Target, a bacterial CBS domain-containing protein: MLVKDVMIRDAVTVTRSTNLRELLDIFTKFHTSPLLPVVDNNRVFLGAITLKNVIEPFCSIPSHMMRTVKYASGGGFMINELQYINIPPDSATLFLIDDLYSKKIITVQEDDTISSAEQTMDLNRIGTLPVLKGPVFSGMLTKFDIVIGILKEKGII

Starting minibinder: PSELERLMLERKRILERDDPPDFKRLYDEIEDRIIEFGLKNRDEQERMMGAFRKNGKSYLEYLMEKRERRKQ

Co-folded model of the target and the binder:
Amino acid sequence: MLVKDVMIRDAVTVTRSTNLRELLDIFTKFHTSPLLPVVDNNRVFLGAITLKNVIEPFCSIPSHMMRTVKYASGGGFMINELQYINIPPDSATLFLIDDLYSKKIITVQEDDTISSAEQTMDLNRIGTLPVLKGPVFSGMLTKFDIVIGILKEKGII
Amino acid sequence: PSELERLMLERKRILERDDPPDFKRLYDEIEDRIIEFGLKNRDEQERMMGAFRKNGKSYLEYLMEKRERRKQ
């Protein structure tokens, strides 16, 4: 069973020209903090962006609180960090994803096996992988997608 | 719109183009103009962009560091 057999194909993508206001509006449509692939006009994968990429540049946590906040949060921040966030509304349209996104993103190919992809997730302690076909963004893969795929192959669901 | 807003919007338009032959030159030039503006107008730059800190650097410092990497 290959990654392309179980991956999600219709994932939301963003571009380097997406502004912070637009990005935040996209984030409000999710129940969890997504990893959003950043692509160019030809859908070549450039990197990814999460809520962490937004919070870190705009969250000015007092130094005496820094250690407690980091250790208490599973994603590197807590709701209390949002009390220190400062994004002036007039500025939110000026900042672009180009200034914020992460370029060093672990990915897999759509023709990789699900076993290889699961091992990549475990070794790197990550739960979501962008899936590529060569350099081009093809879809998203989570451990949940792998589990569902296996259950379907076995006839359990 | 202010001069800084106009420069930032032009930067966005350059990123939106599907015209690769001069993209790098245009993108580097608009960043240089934003840096020039910021150096001459520090109060305005900090007022509009001052919320940003990346690796301990202001937006202006971030752009200037990015410019230095282009030369290497």
């Amino acid at each position: 069973m290959l990654v392309k057999d179980v991956m999600i194909r219709d994932a939301v993508t963003v571009t380097r020209s997406t502004n912070l206001r637009e990005l935040l509006d996209i984030f409000t449509k999710f129940h969890t903090s997504p990893l959003l692939p950043v692509v160019d006009n030809n859908r070549v994968f450039l990197g990814a962006i999460t809520l962490k990429n937004v919070i870190e540049p705009f969250c000015s946590i007092p130094s005496h609180m820094m250690r407690t906040v980091k250790y208490a949060s599973g994603g590197g921040f807590m709701i209390n960090e949002l009390q220190y966030i400062n994004i002036p509304p007039d500025s939110a349209t000026l900042f672009l994803i180009d200034d914020l996104y992460s370029k060093k993103i672990i990915t897999v190919q759509e023709d990789d096996t699900i076993s290889s992809a699961e091992q990549t997730m475990d070794l790197n302690r990550i739960g979501t992988l962008p899936v590529l076909k060569g350099p081009v963004f093809s879809g998203m893969l989570t451990k949940f997608d792998i589990v569902i795929g296996i259950l379907k192959e076995k006839g359990i669901i | 719109p202010s001069e800084l807003e106009r420069l930032m919007l032009e930067r966005k338009r350059i990123l939106e183009r599907d015209d690769p032959p001069d993209f790098k030159r245009l993108y580097d030039e608009i960043e240089d103009r934003i840096i020039e503006f910021g150096l001459k107008n520090r109060d305005e730059q900090e007022r509009m962009m001052g919320a940003f800190r990346k690796n301990g650097k202001s937006y202006l410092e971030y752009l200037m560091e990015k410019r230095e990497r282009r030369k290497q």

All structures here are models, and every verdict on binding is a prediction drawn from them, not a measurement.

## Trial 1: positions 12 and 52

The substitutions are K to Q at position 12 and F to D at position 52. Binder K12, in helix 1, pairs with target E22, hydrogen-bonds to the S17 backbone and touches L96. The binder's loop residue F52 rests on target P57, F58 and F95.

Predicted binding is greatly reduced. Q12 loses the salt bridge, D52 leaves the hydrophobic patch, and the pose shifts. Either loss could be responsible.

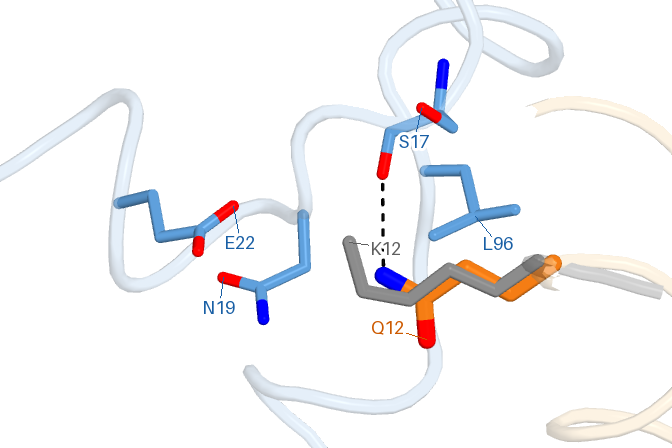
K to Q at position 12 near target S17, N19, E22 and L96, with the old side chain gray, the new one orange and target residues blue. Here and below, any dashes link polar atoms that lie close in one sampled model; the description keeps to bonds found in a majority of the models.

## Trial 2: positions 16 and 53

This trial makes E to T at position 16 and R to W at position 53. Binder E16 grazes target S17 and N41, while R53 shares a backbone hydrogen bond with target P57.

Predicted binding is essentially unchanged. T16 gains hydrogen bonds to S17 and N41 without evident benefit. W53 keeps the P57 bond, which needs no particular side chain.

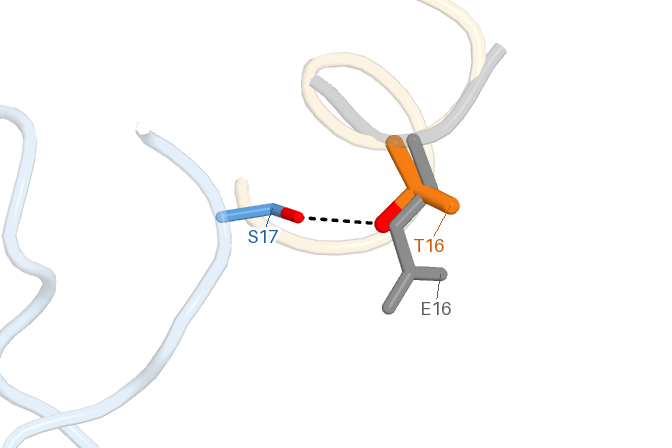
E to T at position 16, beside target S17.

## Trial 3: positions 52, 53 and 59

The substitutions are F to L at position 52, R to K at position 53 and Y to K at position 59. Binder F52 and R53 meet the target around P57. Y59, in helix 4, lies against target F95 and D99 and hydrogen-bonds to the latter.

The calculation strongly disfavors the set. No reliable pose emerges, so new contacts cannot be read. Removing both aromatic rings near F95 is a plausible cause.

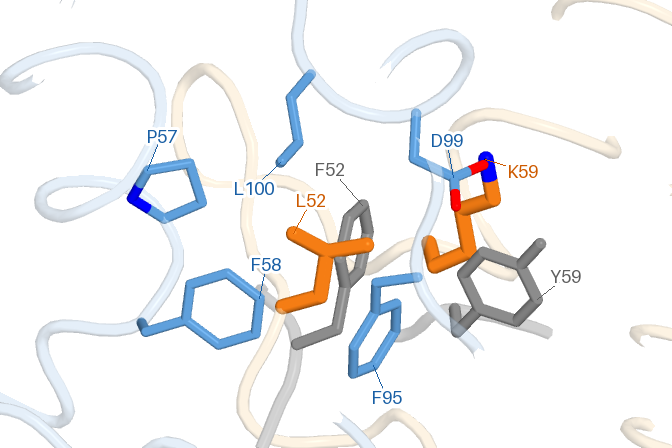
F to L at position 52 and Y to K at position 59, with target P57, F58, F95, D99 and L100.

## Trial 4: positions 11, 17 and 53

Next come R to K at position 11, R to F at position 17 and R to P at position 53. Binder R11 forms salt bridges with target D98 and D99. The backbones of binder R17 and R53 bond to target N41 and P57, respectively.

The design ranks about level with the baseline. K11 keeps both salt bridges, suggesting that either basic residue serves. F17 only brushes N41, and P53 trades its hydrogen bond for packing against P57 and F58.

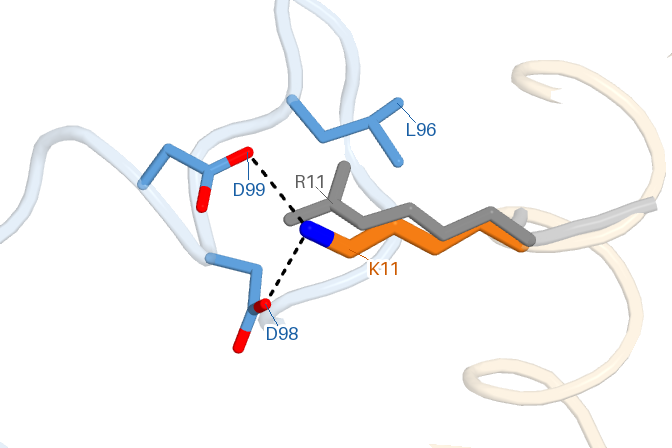
R to K at position 11, with target L96, D98 and D99.

## Trial 5: positions 12 and 16

The substitutions are K to R at position 12 and E to A at position 16. Binder K12 engages target S17, E22 and L96, whereas E16 makes only glancing contact.

Predicted binding is improved, and both substitutions enter the baseline. R12 retains lysine's contacts and also reaches target N19, while the A16 backbone bonds to target N41. T16 made that bond without benefit, which hints at arginine's broader charged group as the contributor, though neither change is isolated.

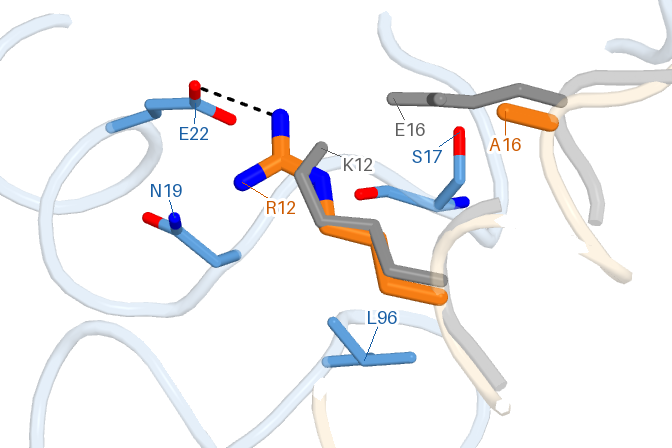
K to R at position 12 and E to A at position 16, with target S17, N19, E22 and L96.

## Trial 6: positions 12, 54 and 66

This trial combines R to Y at position 12, K to N at position 54 and K to N at position 66. Binder R12 pairs with target E22, K54 bonds to the target D99 backbone, and K66 pairs with target D98.

The design ranks far lower. Y12 touches S17 and L96 without polar bonds, and neither asparagine holds a steady contact. Stripping positive charge from an acidic surface probably explains the drop.

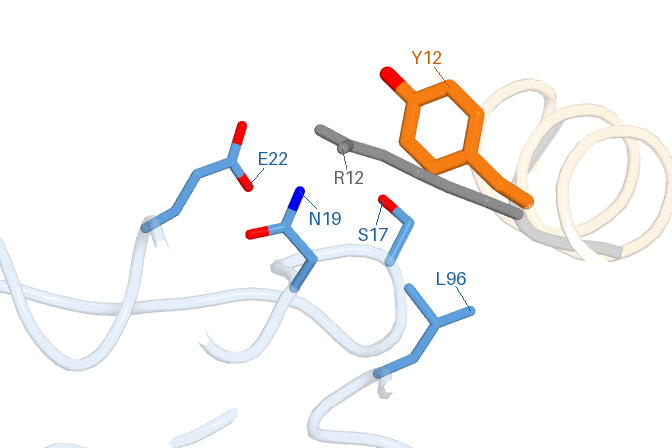
R to Y at position 12, with target S17, N19, E22 and L96.

## Trial 7: positions 8, 12 and 49

The substitutions are M to R at position 8, R to Y at position 12 and M to W at position 49. Binder M8 touches target L94, R12 pairs with target E22, and M49, in helix 3, covers target L94 and F95.

Together they are predicted to be very harmful, and the model finds no dependable pose. Charge beside L94, added bulk and the loss of E22's partner are all possible causes.

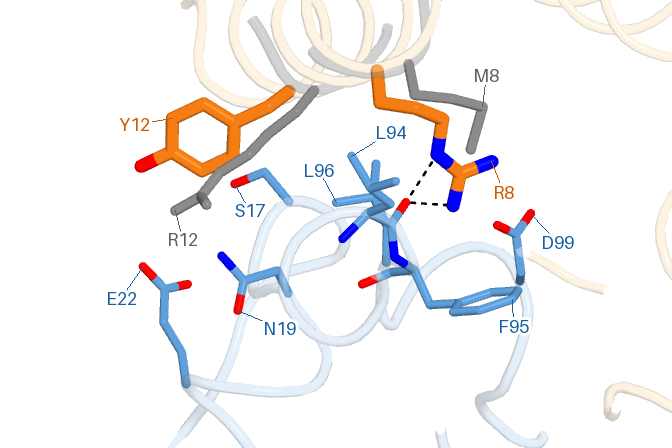
R to Y at position 12 and M to R at position 8, with target S17, E22, L94 and L96 among the residues drawn.

## Trial 8: positions 11 and 51

Here the changes are R to L at position 11 and A to P at position 51. Binder R11 bridges target D98 and D99, and A51 sits against target F58 and P88.

Predicted binding falls sharply. L11 touches only L96, and P51 exchanges F58 for target N86. Since lysine was tolerated at 11, the missing charge is a likely cause, although proline may also constrain the loop.

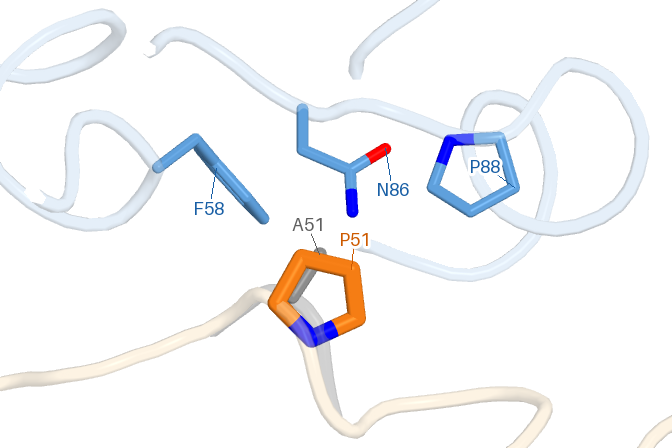
A to P at position 51, with target F58, N86 and P88.

## Trial 9: positions 20, 48 and 51

The substitutions are P to A at position 20, M to L at position 48 and A to G at position 51. Binder P20 has no steady contact, M48 skims target S91 and L94, and A51 meets target F58 and P88.

The calculation favors this design, and all three changes carry forward as the baseline. L48 settles against L94, while G51 makes only light contact. A20 stays off the target, but nearby binder D18 and D19 gain hydrogen bonds to target N41. Better hydrophobic packing or a loop adjustment could account for the gain.

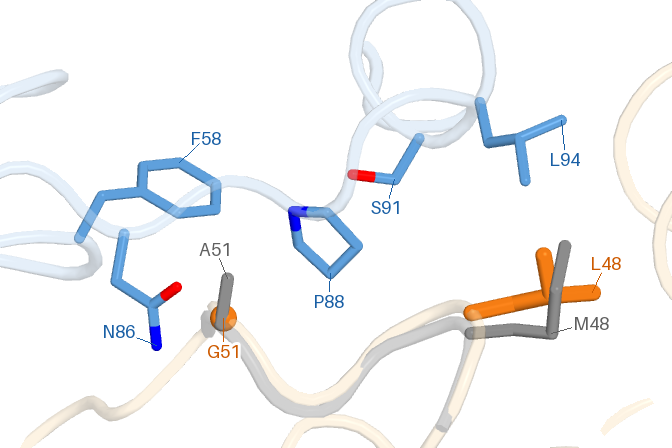
A to G at position 51 and M to L at position 48, with target F58, N86, P88, S91 and L94.

## Trial 10: positions 48 and 52

This trial makes L to V at position 48 and F to K at position 52. Binder L48 contacts target L94, and F52 covers target P57, F58 and F95.

The pair ranks far below the baseline. The shorter V48 loses L94 and bonds to target S91 through its backbone, K52 finds no stable partner, and the pose moves. Both changes give up hydrophobic contact, the probable cost.

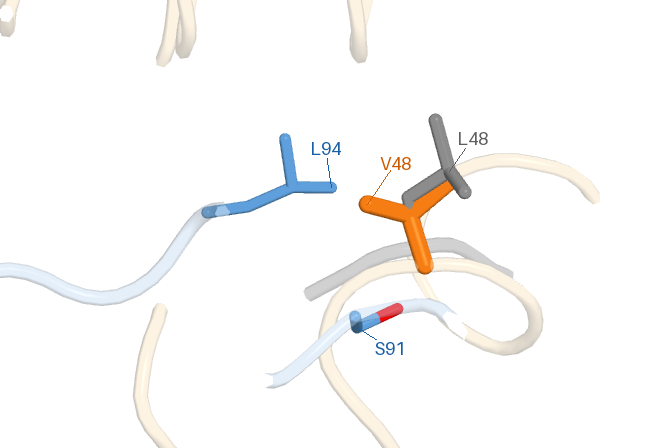
L to V at position 48, with target S91 and L94.

## Trial 11: positions 15, 18 and 53

The substitutions are L to V at position 15, D to A at position 18 and R to K at position 53. Binder L15 touches target R16, S17 and D98. D18 pairs with target R16 and bonds to N41, but lies near the like-charged D40. R53 bonds to target P57.

The set is predicted to be harmless, with no real gain. V15 and K53 preserve their contacts, while A18 barely reaches R16. Relief from D40 repulsion may offset the lost bonds.

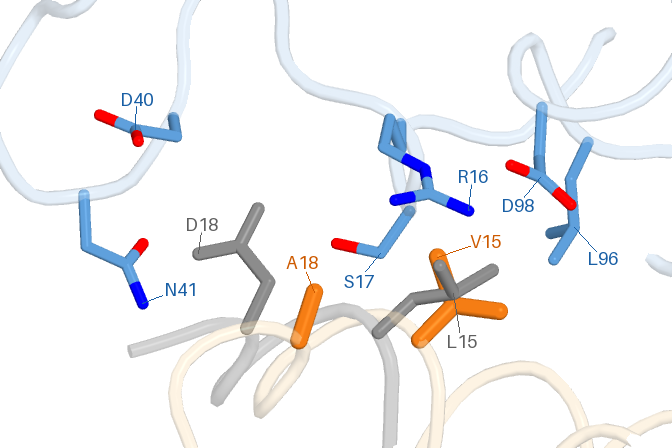
L to V at position 15 and D to A at position 18, with target R16, S17, D40, N41, L96 and D98.

## Trial 12: positions 12 and 49

Next are R to M at position 12 and M to W at position 49. Binder R12 holds target S17, E22 and L96, and M49 spans target L94 and F95.

Predicted binding is much reduced. M12 retains only L96, W49 retains only F95, and binder R11 loses its bridge to target D98. Methionine cannot replace arginine's polar bonds, and the rigid indole may fit poorly.

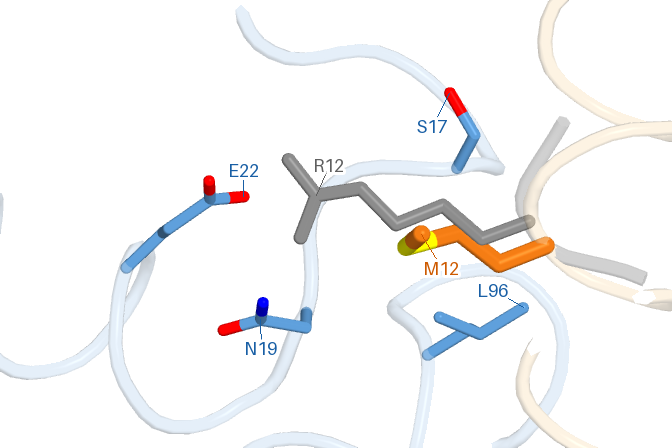
R to M at position 12, with target S17, N19, E22 and L96.

## Trial 13: positions 15, 23 and 49

The substitutions are L to M at position 15, F to L at position 23 and M to Y at position 49. Binder L15 and F23 both touch target R16, and M49 lies across target L94 and F95.

This design is heavily disfavored by the calculation. M15 keeps leucine's contacts, L23 loses R16, and Y49 loses L94, as tryptophan did. Binder R11 again parts from target D98. The repetition suggests that aromatics suit position 49 poorly, though L23 may share the blame.

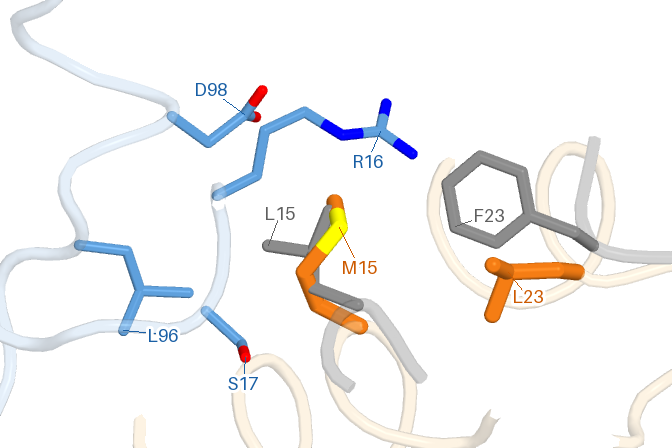
L to M at position 15 and F to L at position 23, with target R16, S17, L96 and D98.

## Trial 14: positions 12, 18 and 52

This trial joins R to K at position 12, D to A at position 18 and F to L at position 52. Binder R12 pairs with target E22, D18 pairs with target R16, and F52 rests on target P57, F58 and F95.

The design ranks lower. K12 keeps arginine's contacts, A18 nearly disengages, and L52 loses P57. As A18 was tolerated earlier, the smaller side chain at 52 or the return to lysine seems the likelier cause.

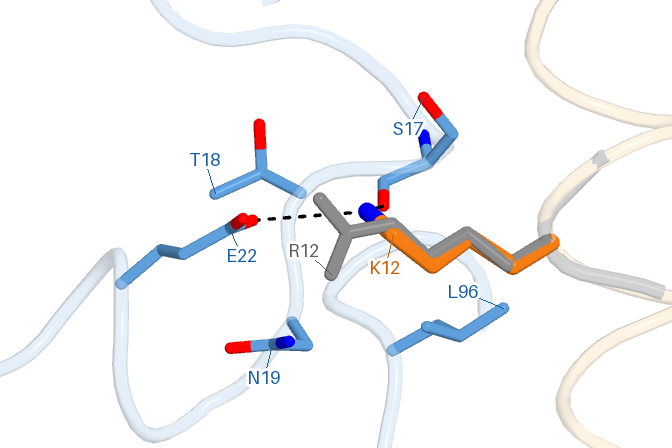
R to K at position 12, with target S17, T18, N19, E22 and L96.

## Trial 15: positions 12, 23 and 51

The substitutions are R to I at position 12, F to M at position 23 and G to D at position 51. Binder R12 bonds to target S17 and E22, F23 leans on target R16, and G51 skims the target around F58 and N86.

A large loss of binding is predicted. I12 touches only target L94 and L96, M23 hardly reaches R16, and D51 bonds to N86. That new bond apparently cannot make up for the losses, which again include the E22 salt bridge.

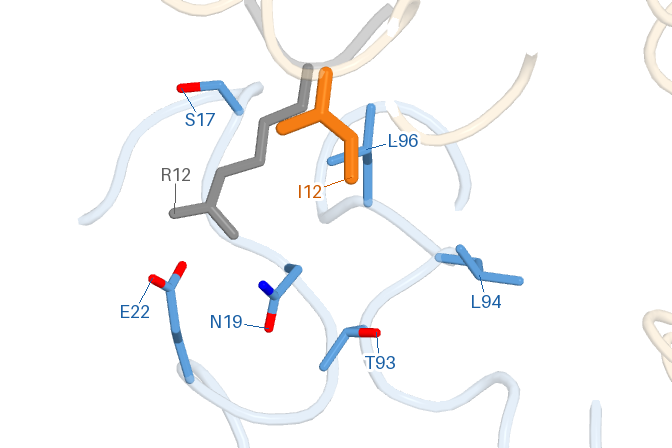
R to I at position 12, with target S17, N19, E22, T93, L94 and L96.

## Trial 16: positions 16 and 53

The changes are A to Q at position 16 and R to V at position 53. Binder A16 and R53 use their backbones to bond to target N41 and P57, respectively.

Predicted binding stays about the same. Both bonds persist, consistent with these side chains mattering little.

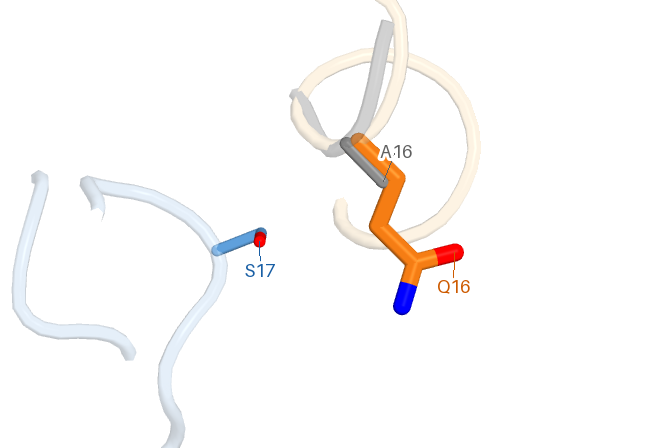
A to Q at position 16, beside target S17.

## Trial 17: positions 51, 52 and 66

The substitutions are G to Y at position 51, F to E at position 52 and K to H at position 66. Binder G51 lies loosely near target F58, F52 covers target P57, F58 and F95, and K66 pairs with target D98.

The combination is predicted to be harmful. E52 barely meets the patch and H66 loses the salt bridge. Y51 now contacts F58 and F95, perhaps partly replacing the lost ring, which could explain a milder drop than in the trials with D52 or K52.

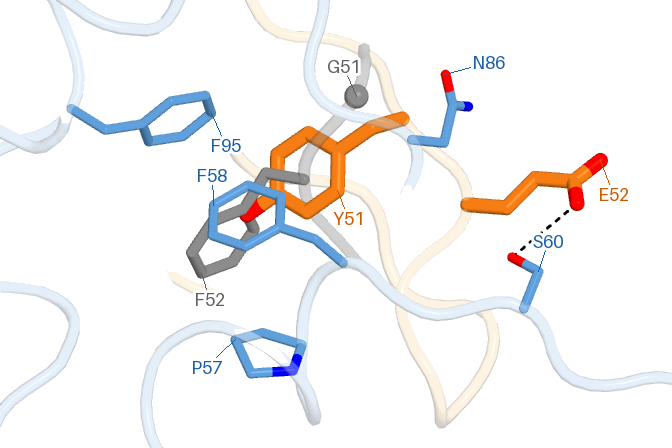
F to E at position 52 and G to Y at position 51, with the old binder laid onto the new pose near target P57, F58, S60, N86 and F95.

## The best design and what the target wants

The trial 9 design is the best overall and ranks far above the start, with a confidently modeled interface. It carries R12, A16, A20, L48 and G51.

Final sequence: PSELERLMLERRRILARDDAPDFKRLYDEIEDRIIEFGLKNRDEQERLMGGFRKNGKSYLEYLMEKRERRKQ

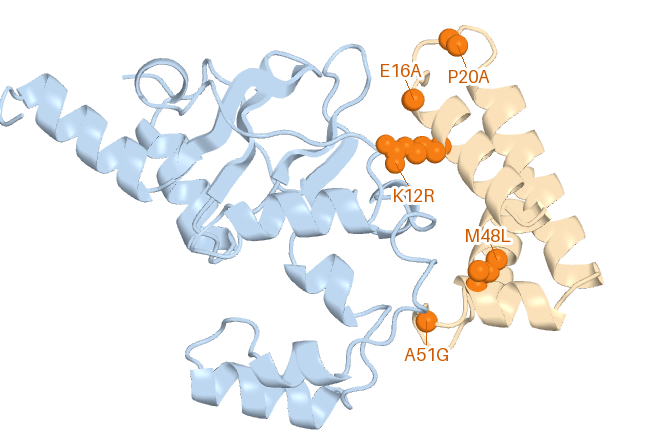
The final complex, with the target pale blue, the binder pale orange and side chains that differ from the start as orange spheres.

The predictions favor positive charge facing the target's acidic residues: arginine or lysine at binder position 11 for D98 and D99, and a basic residue, probably best arginine, at 12 for E22 and the S17 backbone. Every design with an uncharged residue at either position ranks far lower.

They also favor hydrophobic cover, with binder F52 on target P57, F58 and F95, M49 across L94 and F95, and M8 and L48 against L94. Binder Y59 beside target F95 and D99, and F23 against target R16, look worth keeping. Binder positions 16 and 53, which bind mainly through the backbone, tolerate varied side chains.

The calculation argues against charge at 52, aromatics at 49 and loss of the basic residues at 11 and 12. Because the substitutions always come in groups, each of these preferences remains an inference.